# Designing an antibody Fv against a polyketide cyclase

The target is a polyketide cyclase from Actinomycetes: MTIDIAAPQTRVWQILTAFEDYATWHPVLSLNGPVPDVAVGAELPMRLSGGVAGDQEFTGEIVEVDAPRRLAWQGGVPGVFLGRHSFDLVPLSEGITRFTDTERWSGSMAASVIAEHRTALEQEYTRSAEALKAVAEAHDA

The starting Fv, numbered sequentially along each chain: VH: EVTLKESGPALVKPTQTLTLTCTFSGFSRRRVRLNFGWIRQPPGKALEWLANIYPSDKKEYNPSLKNRLTISKDTSKNQVVLTMTNMDPVDTATYYCARKGDWSFDVWGQGTMVTVSS VL: DIQMTQSPSSLSASVGDRVTITCLASEDVLFFLAWYQQKPGKAPKLLIYAAAVLESGVPSRFSGSGSGTDYTLTISSLQPEDFATYYCQQLYGSHYTFGGGTKVEIK

Binding has not been measured, and every structure and outcome here comes from a prediction model.

## The light-chain loops and their heavy-chain neighbors

Light D28 hydrogen-bonds to target H117, while light G93 has no steady contact. What do light D28L and G93P do to the starting design, our initial reference?

Prediction: Together they are predicted to be very harmful, and the reference stays. The model cannot place this variant reliably. Leucine's side chain cannot hydrogen-bond, which may contribute.

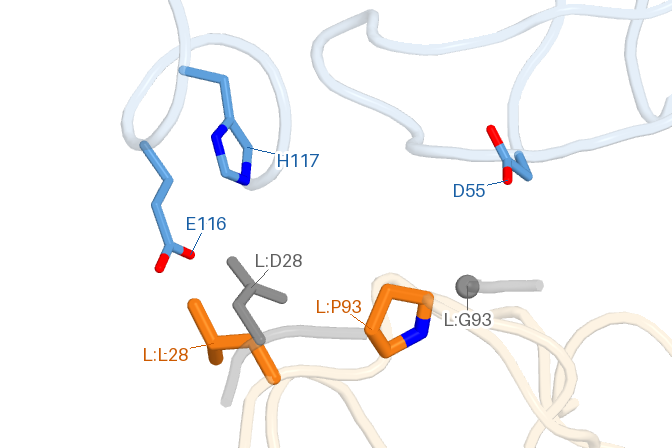
Light D28L and G93P near target D55, E116 and H117, with old side chains gray, new ones orange and target residues blue. Throughout, dashed lines are the polar contacts of just the one model drawn; the text follows the consensus of the predictions, so the two can differ.

Heavy E60 forms a salt bridge with target R47 but lies near the like-charged target E57. Light F32 rests against target A53 and Q56. How do heavy E60W and light F32S fare?

Prediction: Predicted binding is weaker, with no dependable pose. Losing the salt bridge, the phenyl ring or both could be responsible.

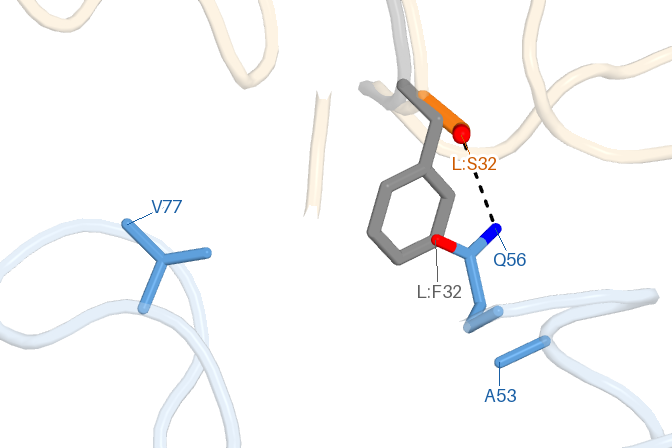
Light F32S beside target A53, Q56 and V77.

Light L30 touches target A53, V113 and H117, the histidine that light D28 bonds to. What follows from enlarging both, with light D28R and L30F?

Prediction: The pair is predicted to be harmful. Its contacts are uncertain, but the extra bulk or reversed charge may fit poorly against this target helix.

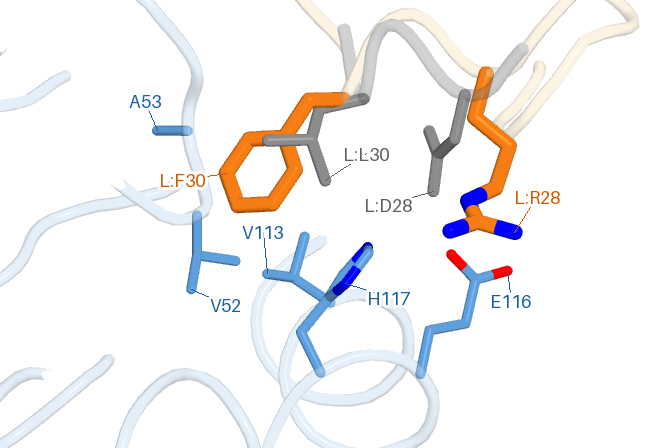
Light L30F and D28R near target V52, A53, V113, E116 and H117.

Heavy D102 lies against target F58 and bonds to the backbone of target T59. Light F32 covers target A53 and Q56, and light S94 grazes target D55. What about heavy D102T with light F32R and S94G?

Prediction: Predicted binding is much weaker, and no clear arrangement emerges. Arginine may be costly where a nonpolar ring sat, though any of these edits could matter.

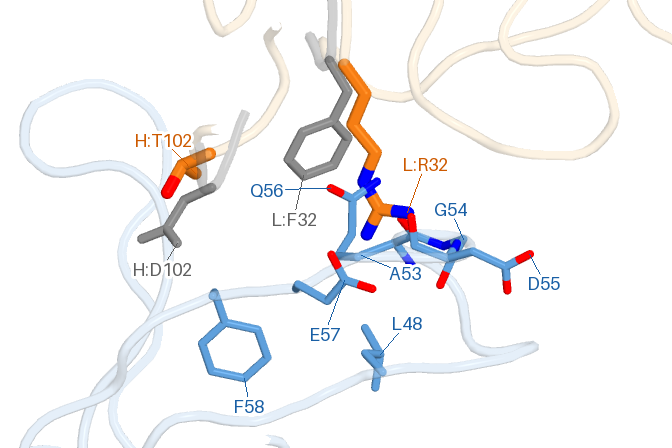
Heavy D102T and light F32R, laid onto the reference's pose, near target A53, Q56, E57 and F58.

Light A50 contacts target V77, light G93 has no steady partner, and light S94 only brushes target D55. How does the interface respond to light A50I, G93P and S94N?

Prediction: This variant has weaker predicted binding. Light P93 gains a backbone hydrogen bond with target D55, and the heavy chain gains bonds to target R47 and T59. However, light I50 only skims the target, light D28 loses target H117, and light L30 loses target A53 and V113. The larger isoleucine may nudge the light chain out of position.

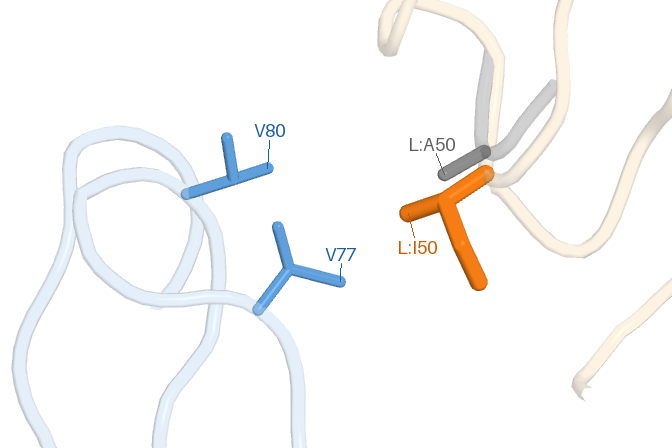
Light A50I beside target V77 and V80.

Heavy D102 meets target F58 and T59, while light L30 and F32 both touch target A53. What happens with heavy D102N plus light L30T and F32L?

Prediction: The combination is predicted to be very harmful, so the starting design remains the reference. The pose is unresolved, but shrinking both light-chain residues plausibly removes useful nonpolar surface.

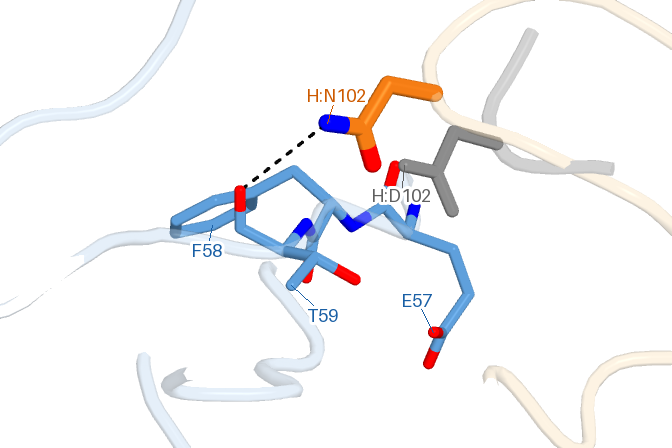
Heavy D102N near target E57, F58 and T59.

## Around target E57 and the V80–M109 patch

Heavy N35 grazes target E57, and heavy D102 bonds to the target T59 backbone. Light Y92 lies along target V52 to G54, hydrogen-bonding to the V52 backbone. What comes of heavy N35D and D102Q with light Y92K?

Prediction: Predicted binding is about the same, and the reference stays. Heavy D35 puts negative charge near target E57, heavy Q102 keeps target F58 without the T59 bond, and light K92 loses target V52 while keeping a backbone bond with target D55. These contacts do not explain why the edits appear harmless.

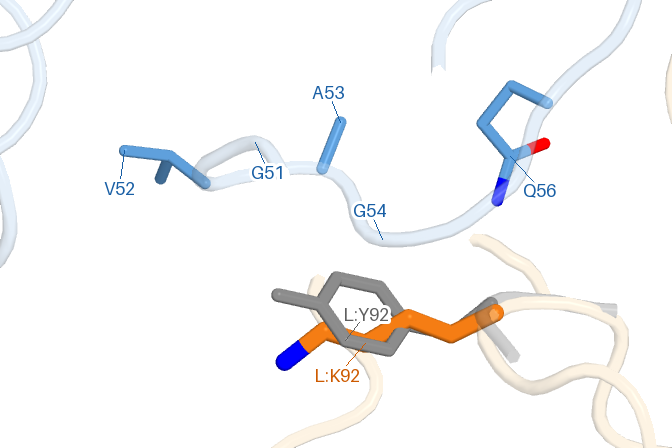
Light Y92K along target G51 to G54 and Q56.

Heavy E60 sits near both the attractive target R47 and the repulsive target E57, while light A52 has no steady contact. How do heavy E60Y and light A52L compare?

Prediction: Predicted binding is stronger, and both edits enter the reference. Heavy Y60 lies against target R47 and hydrogen-bonds to it, while light L52 reaches target V80 and M109. Nearby, heavy D102 gains a bond to target T59 and heavy Y54 loses its bond to target E57. Relief of charge repulsion and new hydrophobic contact may both contribute.

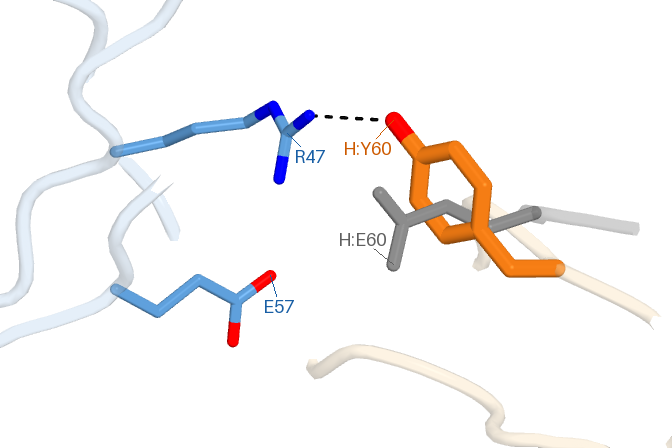
Heavy E60Y beside target R47 and E57.

Light L52 now rests on target V80 and M109, and light F32 on target A53 and Q56. What if both become tyrosine, through light F32Y and L52Y?

Prediction: Much weaker binding is predicted, without a trustworthy pose. Burying a hydroxyl at either site, or fitting a ring at light 52, may be costly.

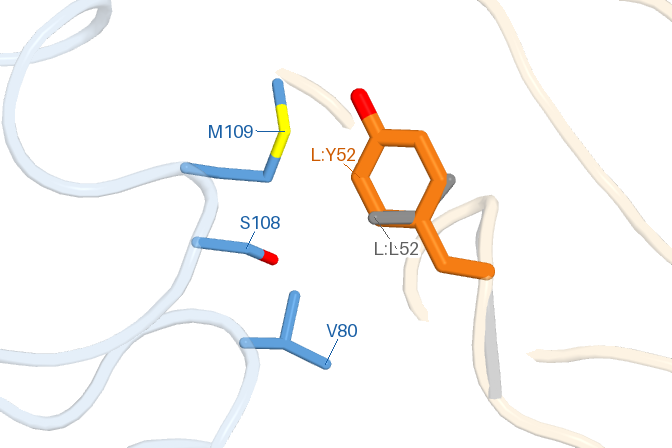
Light L52Y near target V80, S108 and M109.

In this reference, heavy D102 touches target F58 and bonds to T59, and light L30 touches target A53 and H117. What do heavy D102Q and light L30M change?

Prediction: The pair is predicted to be helpful and is carried forward. Heavy Q102 keeps target F58 and the T59 backbone bond, and light M30 adds target V52 and V113. Flexible methionine may fit better between the target's loop and helix, although neither edit is tested alone.

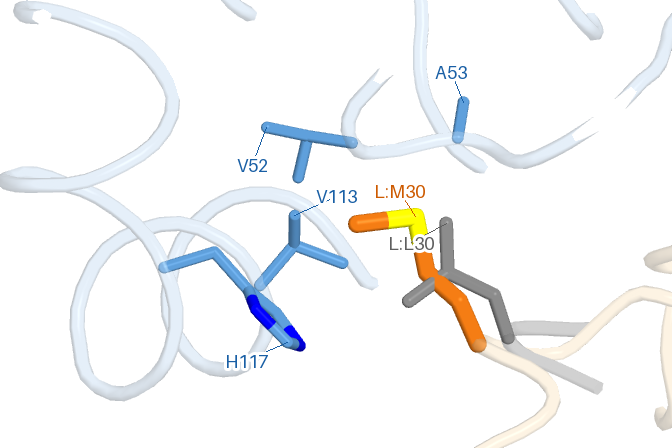
Light L30M among target V52, A53, V113 and H117.

## The target loops at V52 and N32

Heavy P55 makes only glancing contact with target E57, while light Y92 lines target V52 to G54. What is the effect of heavy P55W with light Y92K?

Prediction: Predicted binding is much weaker. Heavy W55 reaches target N32 and G33, but light K92 retains only target A53 and a backbone bond to target Q56. Light F31 also loses target V80, and light A50 loses target V77, suggesting a looser fit on the hydrophobic patch.

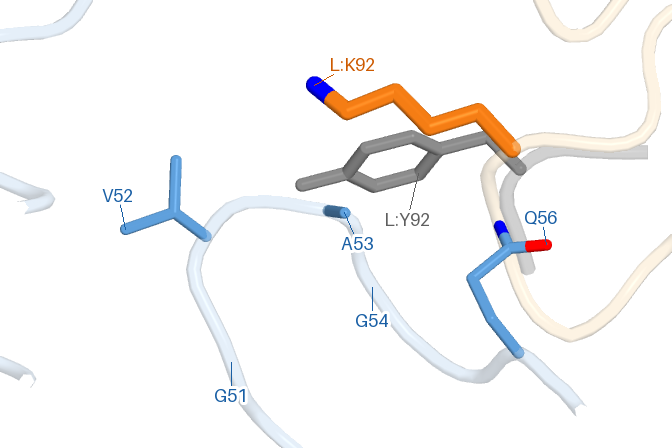
Light Y92K near target V52, A53, G54 and Q56.

Light M30 and Y92 both touch target V52 and A53, and the methionine extends to target V113 and H117. How do light M30L and Y92L perform?

Prediction: They are predicted to be very harmful, and the variant's placement is uncertain. Both edits may take support away from the same target loop.

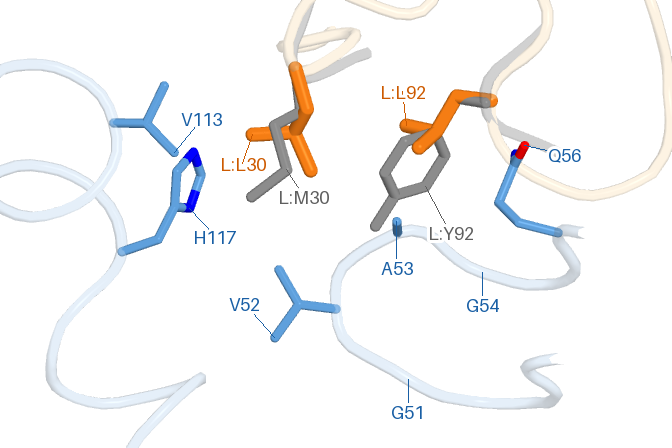
Light Y92L and M30L near target V52, A53, V113 and H117.

With light M30 and Y92 still sharing target V52 and A53, does a small polar residue behave differently, in light M30L with Y92S?

Prediction: Again predicted binding is much weaker than the reference's, with no reliable pose. Alongside light L30, neither serine nor leucine appears to replace the tyrosine.

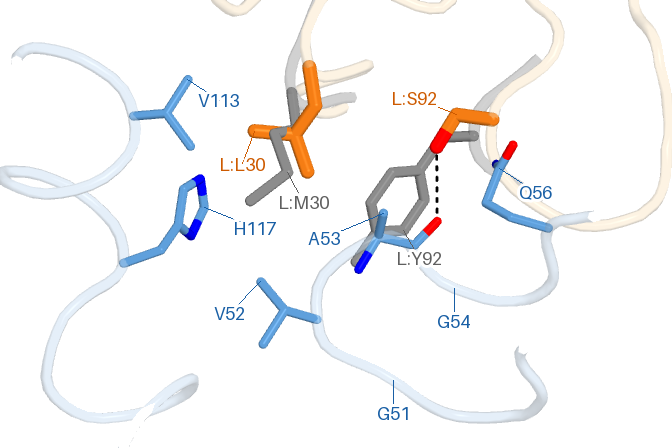
Light M30L and Y92S near target V52, A53, V113 and H117.

Heavy R31 and S104 have no steady contacts in the reference, unlike light Y92 on the target V52 loop. What if light M30 stays while heavy R31T and S104A accompany light Y92L?

Prediction: This set is predicted to be harmful. Light L92 touches only target A53, and light M30 loses that residue. The lost hydrogen bonds and packing along the loop are a likely cause.

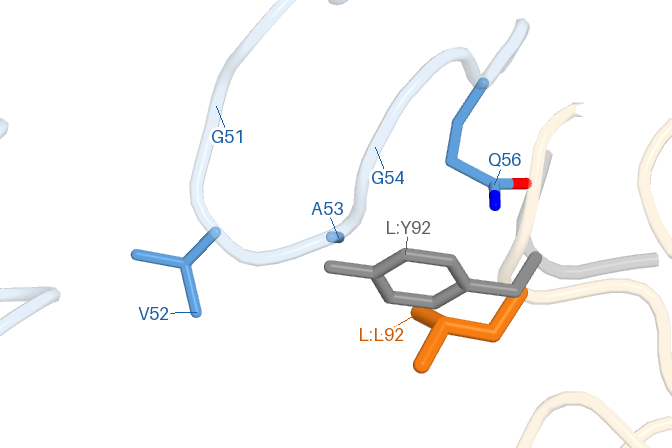
Light Y92L beside target G51 to G54 and Q56.

Light A51 has no steady partner, heavy P55 grazes target E57, and light Y92 lines the target V52 loop. What happens when light A51V joins heavy P55W and light Y92K?

Prediction: Stronger binding is predicted, and this variant becomes the reference. Light V51 touches target M109, while heavy W55 and light K92 make the same contacts as in the variant with only those two edits. That comparison isolates light A51V as decisive in this background. Valine may steady the light chain on the hydrophobic patch, where light F31 now reaches target V77.

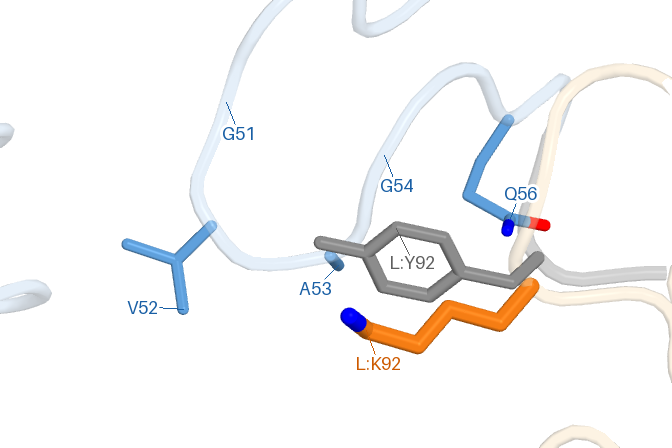
Light Y92K with target G51, V52, A53, G54 and Q56.

## Heavy CDR-H2 and the light-chain contacts

Heavy Y54 leans on target E57, and light F32 on target A53 and Q56. How do the more polar heavy Y54N and light F32H fare?

Prediction: Predicted binding is weaker. Heavy N54 hydrogen-bonds to target E57 and light H32 to target Q56, but the histidine leaves target A53, and heavy R33 loses target N32 and P45. The new bonds apparently do not repay the lost contacts.

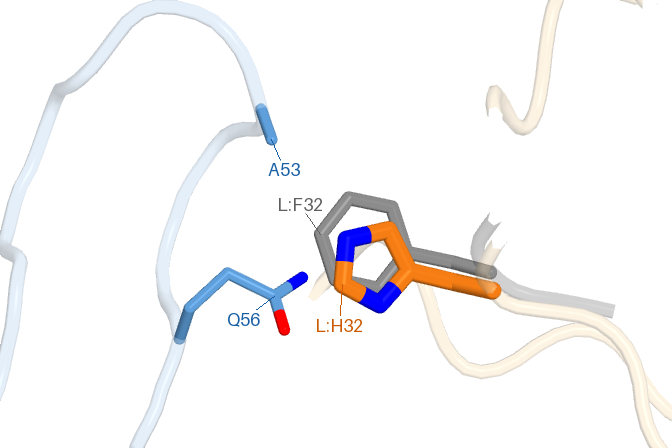
Light F32H beside target A53 and Q56.

Heavy Y60 now hydrogen-bonds to target D55, and light L52 covers target V80 and M109. What do heavy Y60F and light L52F do?

Prediction: The edits are predicted to be harmful, and the reference stays. Light F52 keeps the same partners, whereas heavy F60 has no steady contact. The missing hydroxyl is a plausible cause, though bulk at light 52 could also matter.

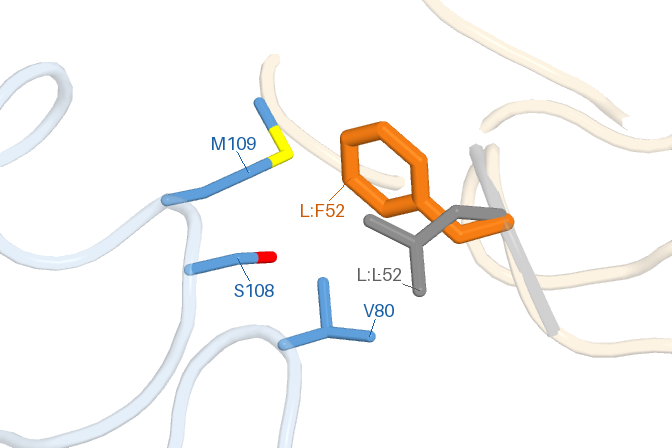
Light L52F near target V80, S108 and M109.

## The whole interface

The best design carries heavy P55W, E60Y and D102Q with light L30M, A51V, A52L and Y92K. Its interface is confidently modelled, and its predicted binding is much stronger than the start's.

Its sequence: VH: EVTLKESGPALVKPTQTLTLTCTFSGFSRRRVRLNFGWIRQPPGKALEWLANIYWSDKKYYNPSLKNRLTISKDTSKNQVVLTMTNMDPVDTATYYCARKGQWSFDVWGQGTMVTVSS VL: DIQMTQSPSSLSASVGDRVTITCLASEDVMFFLAWYQQKPGKAPKLLIYAVLVLESGVPSRFSGSGSGTDYTLTISSLQPEDFATYYCQQLKGSHYTFGGGTKVEIK

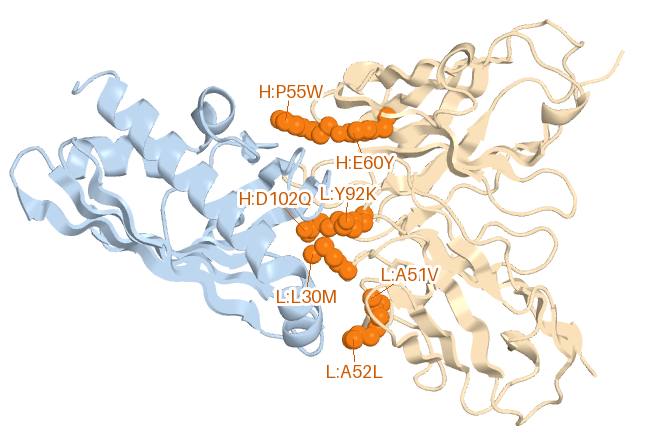
The final complex, with the target pale blue, the binder pale orange and side chains that differ from the start as orange spheres.

The predictions favor nonpolar cover for target V77, V80, F81 and M109, supplied by heavy W103 and light F31, A50, V51 and L52. Valine at light 51 has the clearest support. Moderate size seems preferable nearby, since variants with isoleucine at light 50 or a ring at light 52 have weaker predicted binding.

Along target D55 to T59, they favor neutral hydrogen-bonding side chains, tyrosine at heavy 60 and glutamine at heavy 102, with positive heavy R33 pairing with target E57. Heavy W55 extends the interface to target N32 and G33.

Around target A53 and H117, they favor light D28 for its hydrogen bond, flexible light M30 and aromatic light F32. Lysine can serve at light 92, but only in some combinations. The predictions argue against leucine or serine there, against replacing light F32, and against trading ring packing for polar contacts, although each warning comes from edits made together.